Substitutions in a minibinder against a cyclic nucleotide-binding protein

The target was a cyclic nucleotide-binding domain-containing protein from Myxococcota.

Target sequence: MISTVERVLFLKGVDFFTEIPSELLVSVARLAVEERFDTGAVVLREGDEGDCLYLVVEGRVAVVFEGREVAHLGPKECIGEMSLLDAEPRSATVVASDPTLCLRVDREPFHDLLAEHPELARGLISVLSRRLRTMLRDQRQTLV

Starting binder: SILRLYKLLLKLFKIYAKGVEDADSKEIEELEEEILELMEEEGMSEDEKEVIYQMAERIKEKNQ

Backbone model:
Amino acid sequence: MISTVERVLFLKGVDFFTEIPSELLVSVARLAVEERFDTGAVVLREGDEGDCLYLVVEGRVAVVFEGREVAHLGPKECIGEMSLLDAEPRSATVVASDPTLCLRVDREPFHDLLAEHPELARGLISVLSRRLRTMLRDQRQTLV
Amino acid sequence: SILRLYKLLLKLFKIYAKGVEDADSKEIEELEEEILELMEEEGMSEDEKEVIYQMAERIKEKNQ
């Protein structure tokens, strides 16, 4: 079981939390639930209702779309952020490629925290902006 | 507000990723306008706004 202090230190290494006061990170750490996945376990499945996000603490996961691995995520990366503010179905399947430990944060408590502390939203916007830029670049590069 | 900006960006991202055969061009233009207005209010860079312009254009082109 990961202590609250260890969780806060972990969260400080996650991109969108790096400028967040420790008091707020304590709140995030207290909301989180540990969840382990054996190699091959499905962390989230495309089409399922999004009700939580995951932060990878140890291990590695693969993002699978149309039967192909399109990305890999490791420690300090966030999974499922697209479901944070609405109950949209998961956009892809994520599978543990190694034994993986995650912190799971349920959507509703996280929404309450975001509403109280908008500075978290700025970090998420930075992540989304980088992902959008990458998507635009990749489409330009794959045009033949 | 920055939380509203986050919600609108997420909506635009989902429309783009979903493959947008049925996206309403007027809806996209309104979404783009509100996102850019909020980005200006929040002091976002021109590079970040450019991403939004390009994404909205891609969605509108796919609907043609």

All structures and binding changes described here came from computational prediction, not measurement.

The first mutant, L5I+K14R+E42K+K62A, altered all three helices of a starting binder that had no reliable placement on the target, and so no assignable contacts. It was a poorer predicted binder. Its own placement was also uncertain, leaving the decline unexplained.

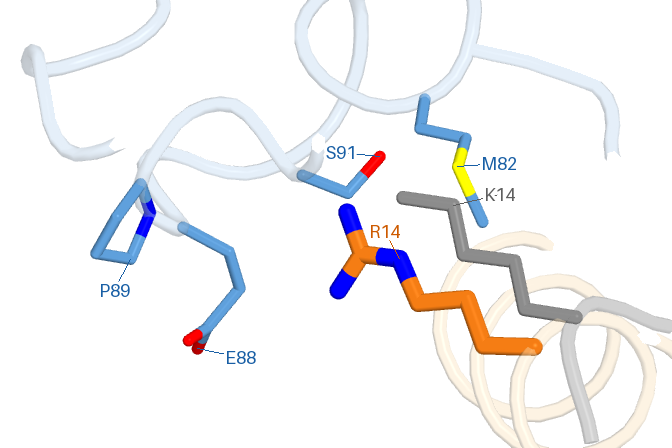
K14R near target Met82, Glu88, Pro89 and Ser91, with the old binder superposed on the new pose (old side chain gray, new orange, target residues blue). Each close-up shows one of several predicted models, with close polar atoms joined by dashes; the text counts only contacts that most of the models share.

F13L+V51F changed a residue each in helices 1 and 3 of the same unplaced starting binder. The pair was predicted to impair binding, and again no interpretable interface emerged.

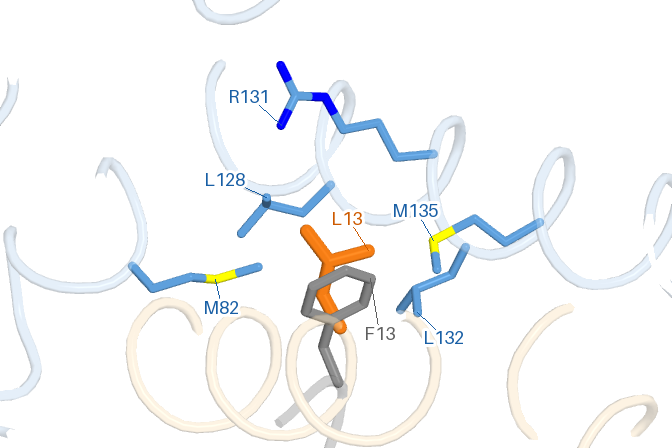
F13L among target Met82, Leu128, Arg131, Leu132 and Met135.

F13Y+Y16K replaced two aromatics a turn apart on helix 1, neither with defined partners. The modelled interaction got stronger, and this became the running best. The binder now docked, with its Tyr13 against target Met82, Arg131, Leu132 and Met135, and its Lys16 against Met135. Tyrosine may suit this greasy patch with a polar rim, but either substitution could have been responsible.

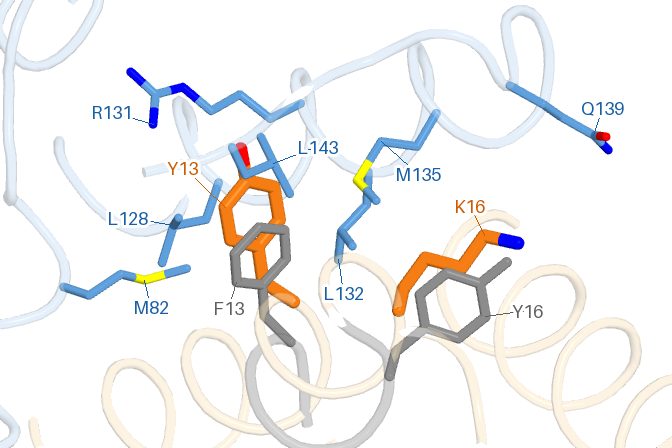
F13Y+Y16K with target residues including Met82, Arg131, Leu132 and Met135.

In Y6L+V51T, the outgoing Tyr6 had touched target Leu85, Leu124, Ile125 and Leu128, and Val51 target Leu132 and Arg133. The mutant was a much better predicted binder and was carried forward. Leu6 nestled among target Leu85, Ala121, Leu124 and Ile125, while Thr51 kept valine's partners and added a hydrogen bond to Arg133. A better aliphatic fit and the new bond plausibly outweighed the loss of binder Ile2's contact with target Pro118 and binder Glu42's salt bridge to target Arg122.

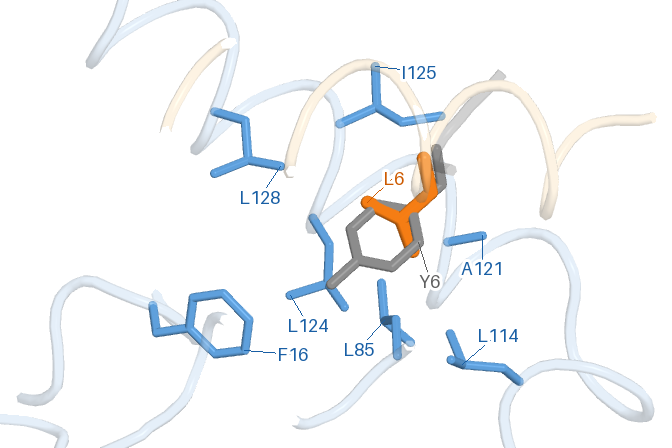
Y6L with target residues including Leu85, Ala121, Leu124 and Ile125.

L9M+D47L+E48G+R58K replaced Leu9, which rested on target Ile125, two acids that grazed the helix bearing target Arg133, and Arg58, hydrogen-bonded to target Gln139. The modelled interaction got weaker. Met9 reached further, to target Leu128 and Ser129, Leu47 met Ser129, and Lys58 kept the hydrogen bond. However, Gly48 made no lasting contact and binder Gln54 left target Leu136. Glycine may also have loosened helix 3.

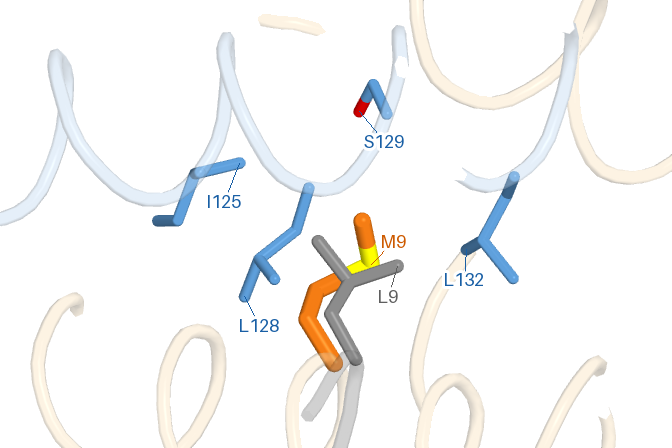
L9M beside target Ile125, Leu128, Ser129 and Leu132.

L9P+K14R changed the same leucine along with Lys14, which touched target Met82 and paired with target Glu88. This was predicted to impair binding severely, and the binder could no longer be placed. Proline, lacking a backbone amide hydrogen, probably disrupted helix 1, though the arginine may have contributed.

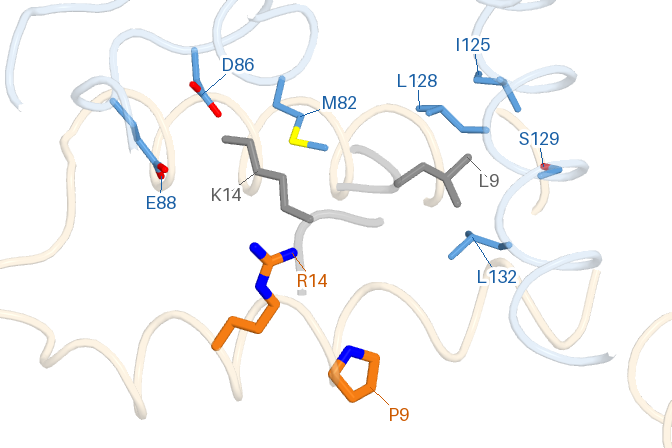
L9P+K14R superposed on the earlier pose, near target Met82, Glu88, Ile125 and Leu128.

I2T+L5I altered the start of helix 1, where Ile2 lay against target Ala121, Arg122 and Ile125, and Leu5 also against Ile125. The mutant was a far poorer predicted binder, with no dependable docking. Threonine offers less nonpolar surface and isoleucine branches closer to the backbone than leucine, so either might have spoiled this packing.

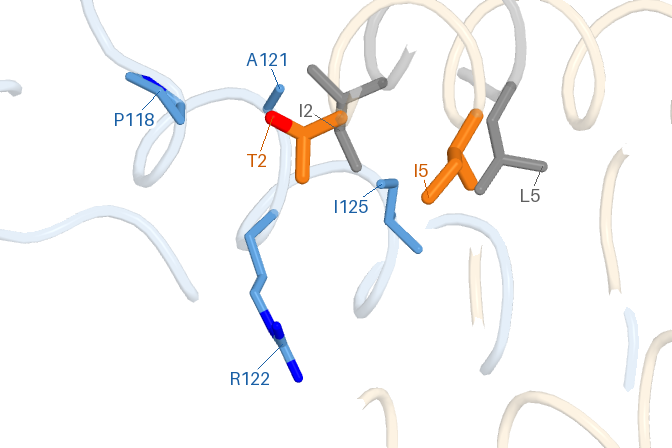
I2T+L5I facing target Pro118, Ala121, Arg122 and Ile125.

Before L3M+K7M+E46Q+M55T, Leu3 touched target Leu114, Lys7 brushed target Leu85, Glu46 had no regular partner, and Met55 lay on target Leu132 and Leu136. Predicted binding was essentially unchanged, and the running best stood. Met3 kept Leu114, Met7 settled onto Leu85, and Thr55 retained only Leu136. Small gains and losses may have cancelled.

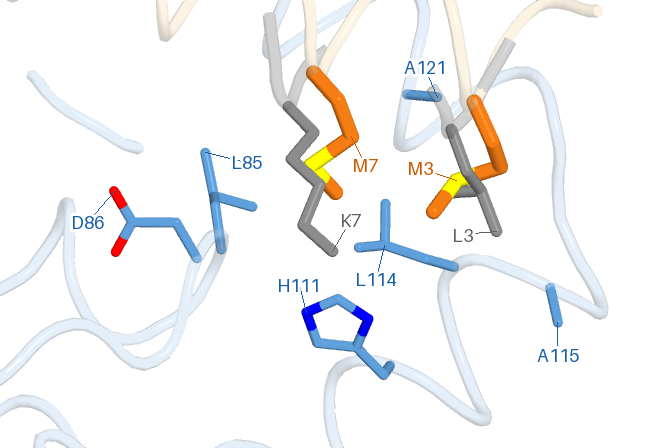
L3M+K7M with target residues including Leu85, Asp86 and Leu114.

K7M+E48F+Q54L+M55T repeated two of those substitutions and also replaced Glu48, which skimmed target Ile125, Ser126, Ser129 and Arg133, and Gln54, which touched target Leu136. It was predicted to improve binding and became the running best. Phe48 covered the two serines, Leu54 lay on Leu136, Met7 met target Leu85, and Thr55 made only glancing contact. Binder Ile2 and Glu42 regained target Pro118 and Arg122, and binder Met44 reached target Ile125. Since the shared substitutions had appeared in a neutral mutant, the nonpolar Phe48 or Leu54 seemed the likelier source of the gain.

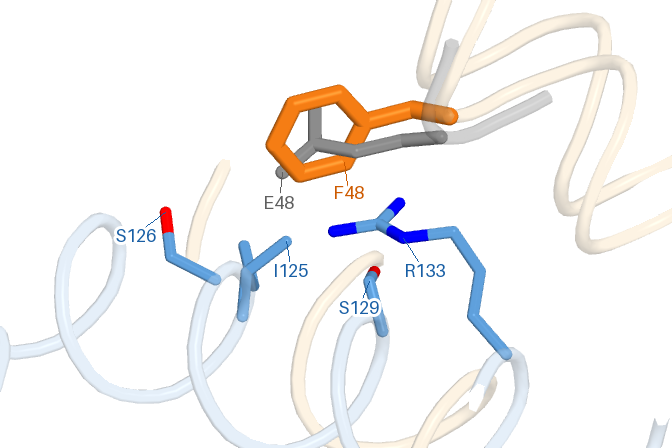
E48F over target Ile125, Ser126, Ser129 and Arg133.

K11R+D47R exchanged Lys11, which had no consistent contact, and Asp47, at the edge of target Arg133. The modelled interaction stayed about level, and neither substitution was kept. Arg47 leaned on Arg133, the added packing perhaps offsetting repulsion between like charges.

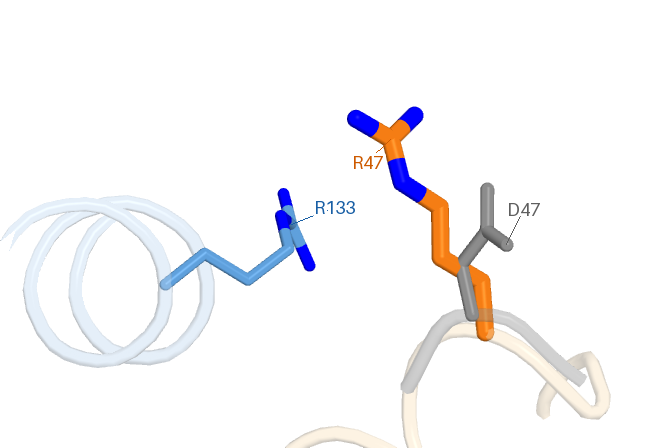
D47R next to target Arg133.

L5Y+Y13H+K18I+E42S involved Leu5 on target Ile125, Tyr13 in the patch around target Met82 and Leu132, the unengaged Lys18, and Glu42 paired with target Arg122. The modelled interaction got much weaker, and no credible binding mode remained. Crowding at position 5, a smaller polar ring at 13 and removal of the salt bridge were all possible causes.

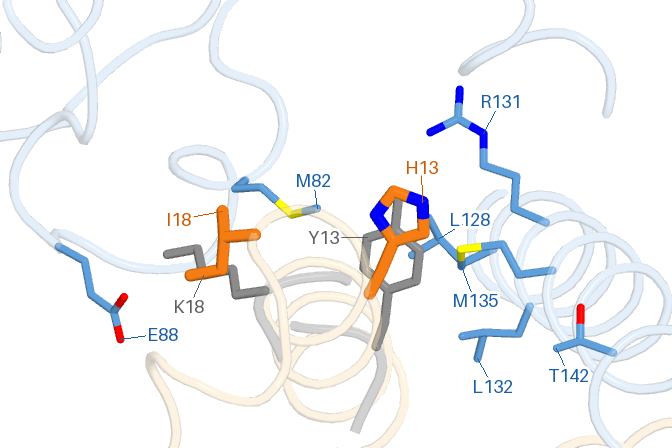
Y13H+K18I with target residues including Met82, Glu88, Arg131 and Met135.

L3M+L5R+L9T+L10I replaced four helix 1 leucines that together covered target Met82, Leu85, Asp86, Leu114, Ile125 and Leu128. The result was a much poorer predicted binder. Met3 left Leu114, Arg5 only grazed Ile125, Thr9 kept just Leu128, and Ile10 just Leu85. Binder Glu42 lost its salt bridge too. The hydrophobic face had apparently been worn too thin.

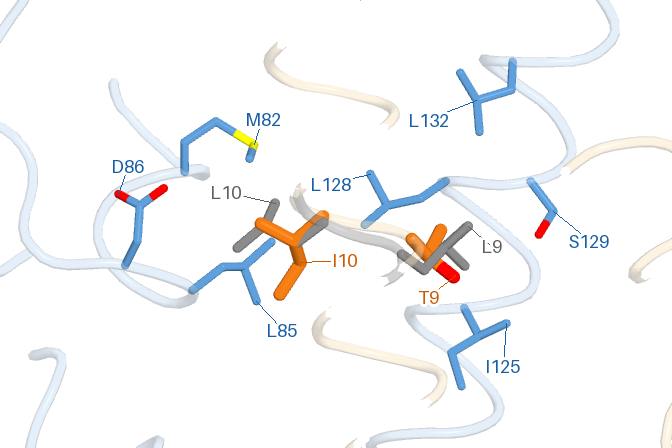
L9T+L10I with target residues including Met82, Leu85, Ile125 and Leu128.

L6K+A17S+K18R+D47L changed Leu6, seated among target Leu114, Ala121, Leu124 and Ile125, Ala17 on target Met135, and the peripheral Lys18 and Asp47. It was predicted to impair binding greatly, and the binder's position became uncertain. Putting lysine's charge into a nonpolar pocket was the most plausible cause, though it was not tested alone.

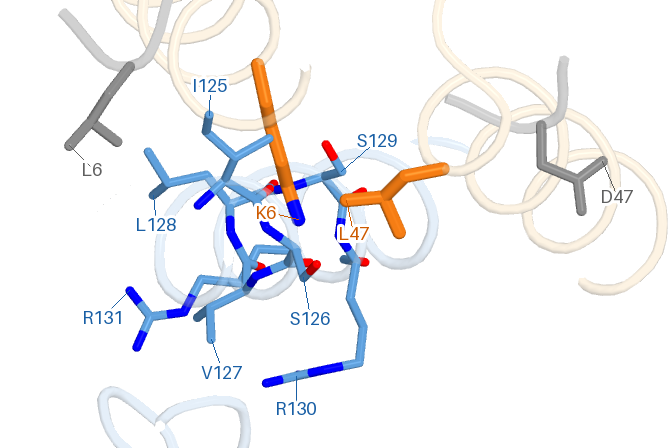
L6K+D47L superposed on the earlier pose, with target Ile125 through Arg131.

L3F+K14Y+E42Y+T55V replaced Leu3 on target Leu114, Lys14 bridging to target Asp86 and Glu88, Glu42 bridging to target Arg122, and the lightly engaged Thr55. The modelled interaction got far weaker. Phe3 kept Leu114 and Val55 rested against target Leu132 and Leu136, but Tyr14 touched only target Met82, and Tyr42 made a backbone hydrogen bond with Arg122. These contacts probably could not make up for the salt bridges.

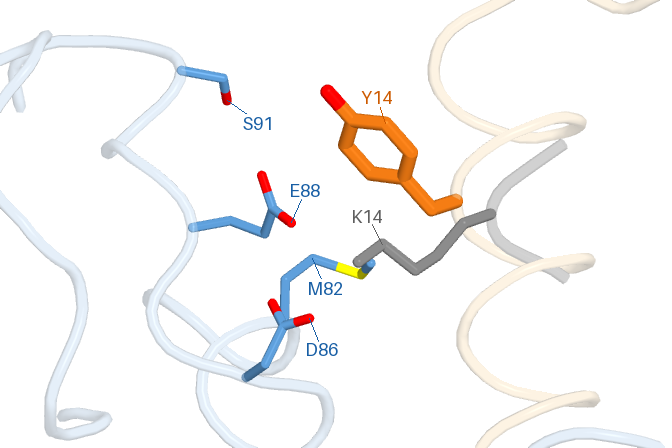
K14Y near target Met82, Asp86, Glu88 and Ser91.

L5V+Y13M+A17W+I52Q altered Leu5 on target Ile125, Tyr13 in its broad patch, Ala17 on target Met135, and Ile52, which brushed target Leu132. This was a far poorer predicted binder. Val5 held Ile125, but Met13 lost target Leu128 and Met135, and neither Trp17 nor Gln52 found a stable partner. Despite new contacts elsewhere, binder Phe48 came off both target serines. Losing the ring at 13 and adding bulk at 17 may have unseated the binder.

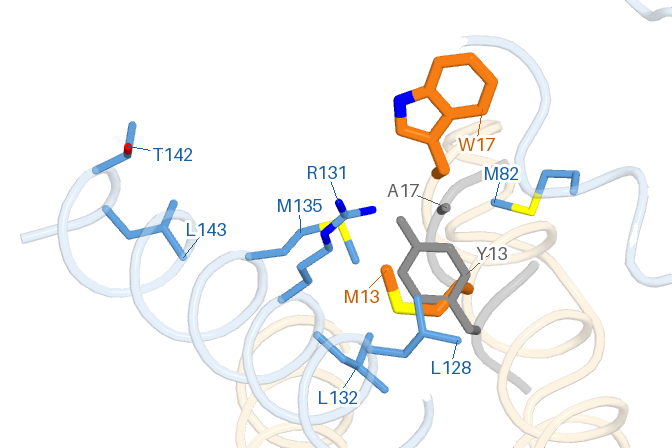
Y13M+A17W with target residues including Met82, Leu128, Leu132 and Met135.

E40R+D47R reversed the charges of Glu40, on helix 2 without a steady partner, and Asp47, which grazed target Arg133. Predicted binding hardly moved, so the running best was retained. Arg40 stayed free and Arg47 again lay against Arg133, suggesting that charge at this edge mattered little.

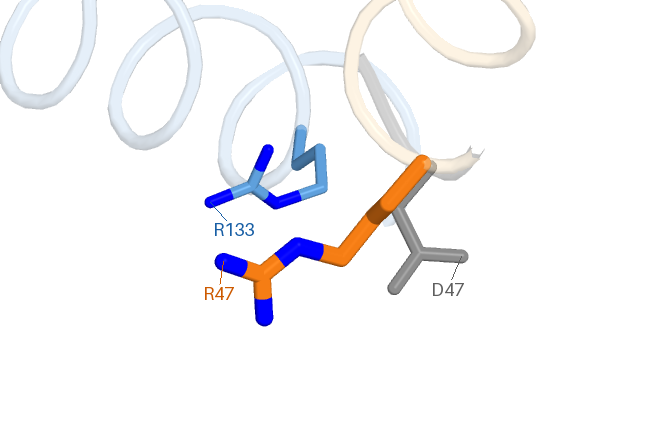
D47R alongside target Arg133.

The best design overall carried Y6L+K7M+F13Y+Y16K+E48F+V51T+Q54L+M55T and was a far better predicted binder than the start, with a confidently modelled interface.

Final binder: SILRLLMLLLKLYKIKAKGVEDADSKEIEELEEEILELMEEEGMSEDFKETIYLTAERIKEKNQ

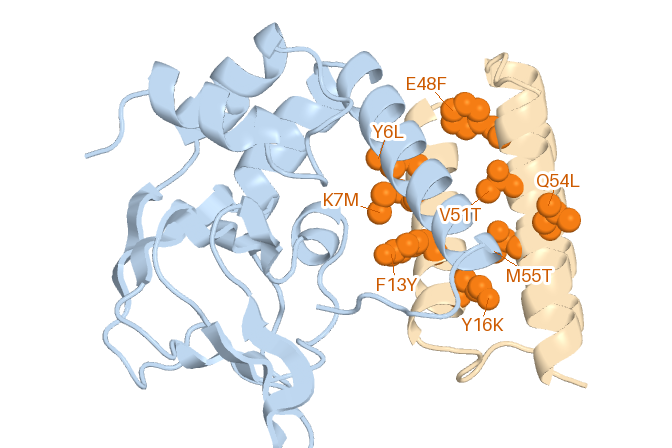
The final complex, with the target pale blue, the binder pale orange and side chains that differ from the start as orange spheres.

The predictions favored an aliphatic face on binder helix 1, formed by Ile2 and leucines 3, 5, 6, 9 and 10, over target Leu85, Leu114, Ile125 and Leu128. Further along, they favored Tyr13 among target Met82, Arg131 and Leu132, with Lys16 and a small Ala17 at target Met135. Complementary charges flanked this face, binder Lys14 meeting target Asp86 and Glu88, and binder Glu42 meeting target Arg122. On helix 3, the preferred set was an aromatic at 48 over target Ser126 and Ser129, a small hydrogen-bonding residue at 51 for target Arg133, and leucine at 54 on target Leu136.

Because substitutions always came in groups, these individual preferences remain inferences. The predictions disfavored combinations that put proline, charge or polar groups into the aliphatic face, replaced Tyr13, or removed the salt bridges, while tolerating arginine at binder positions 11, 40 and 47.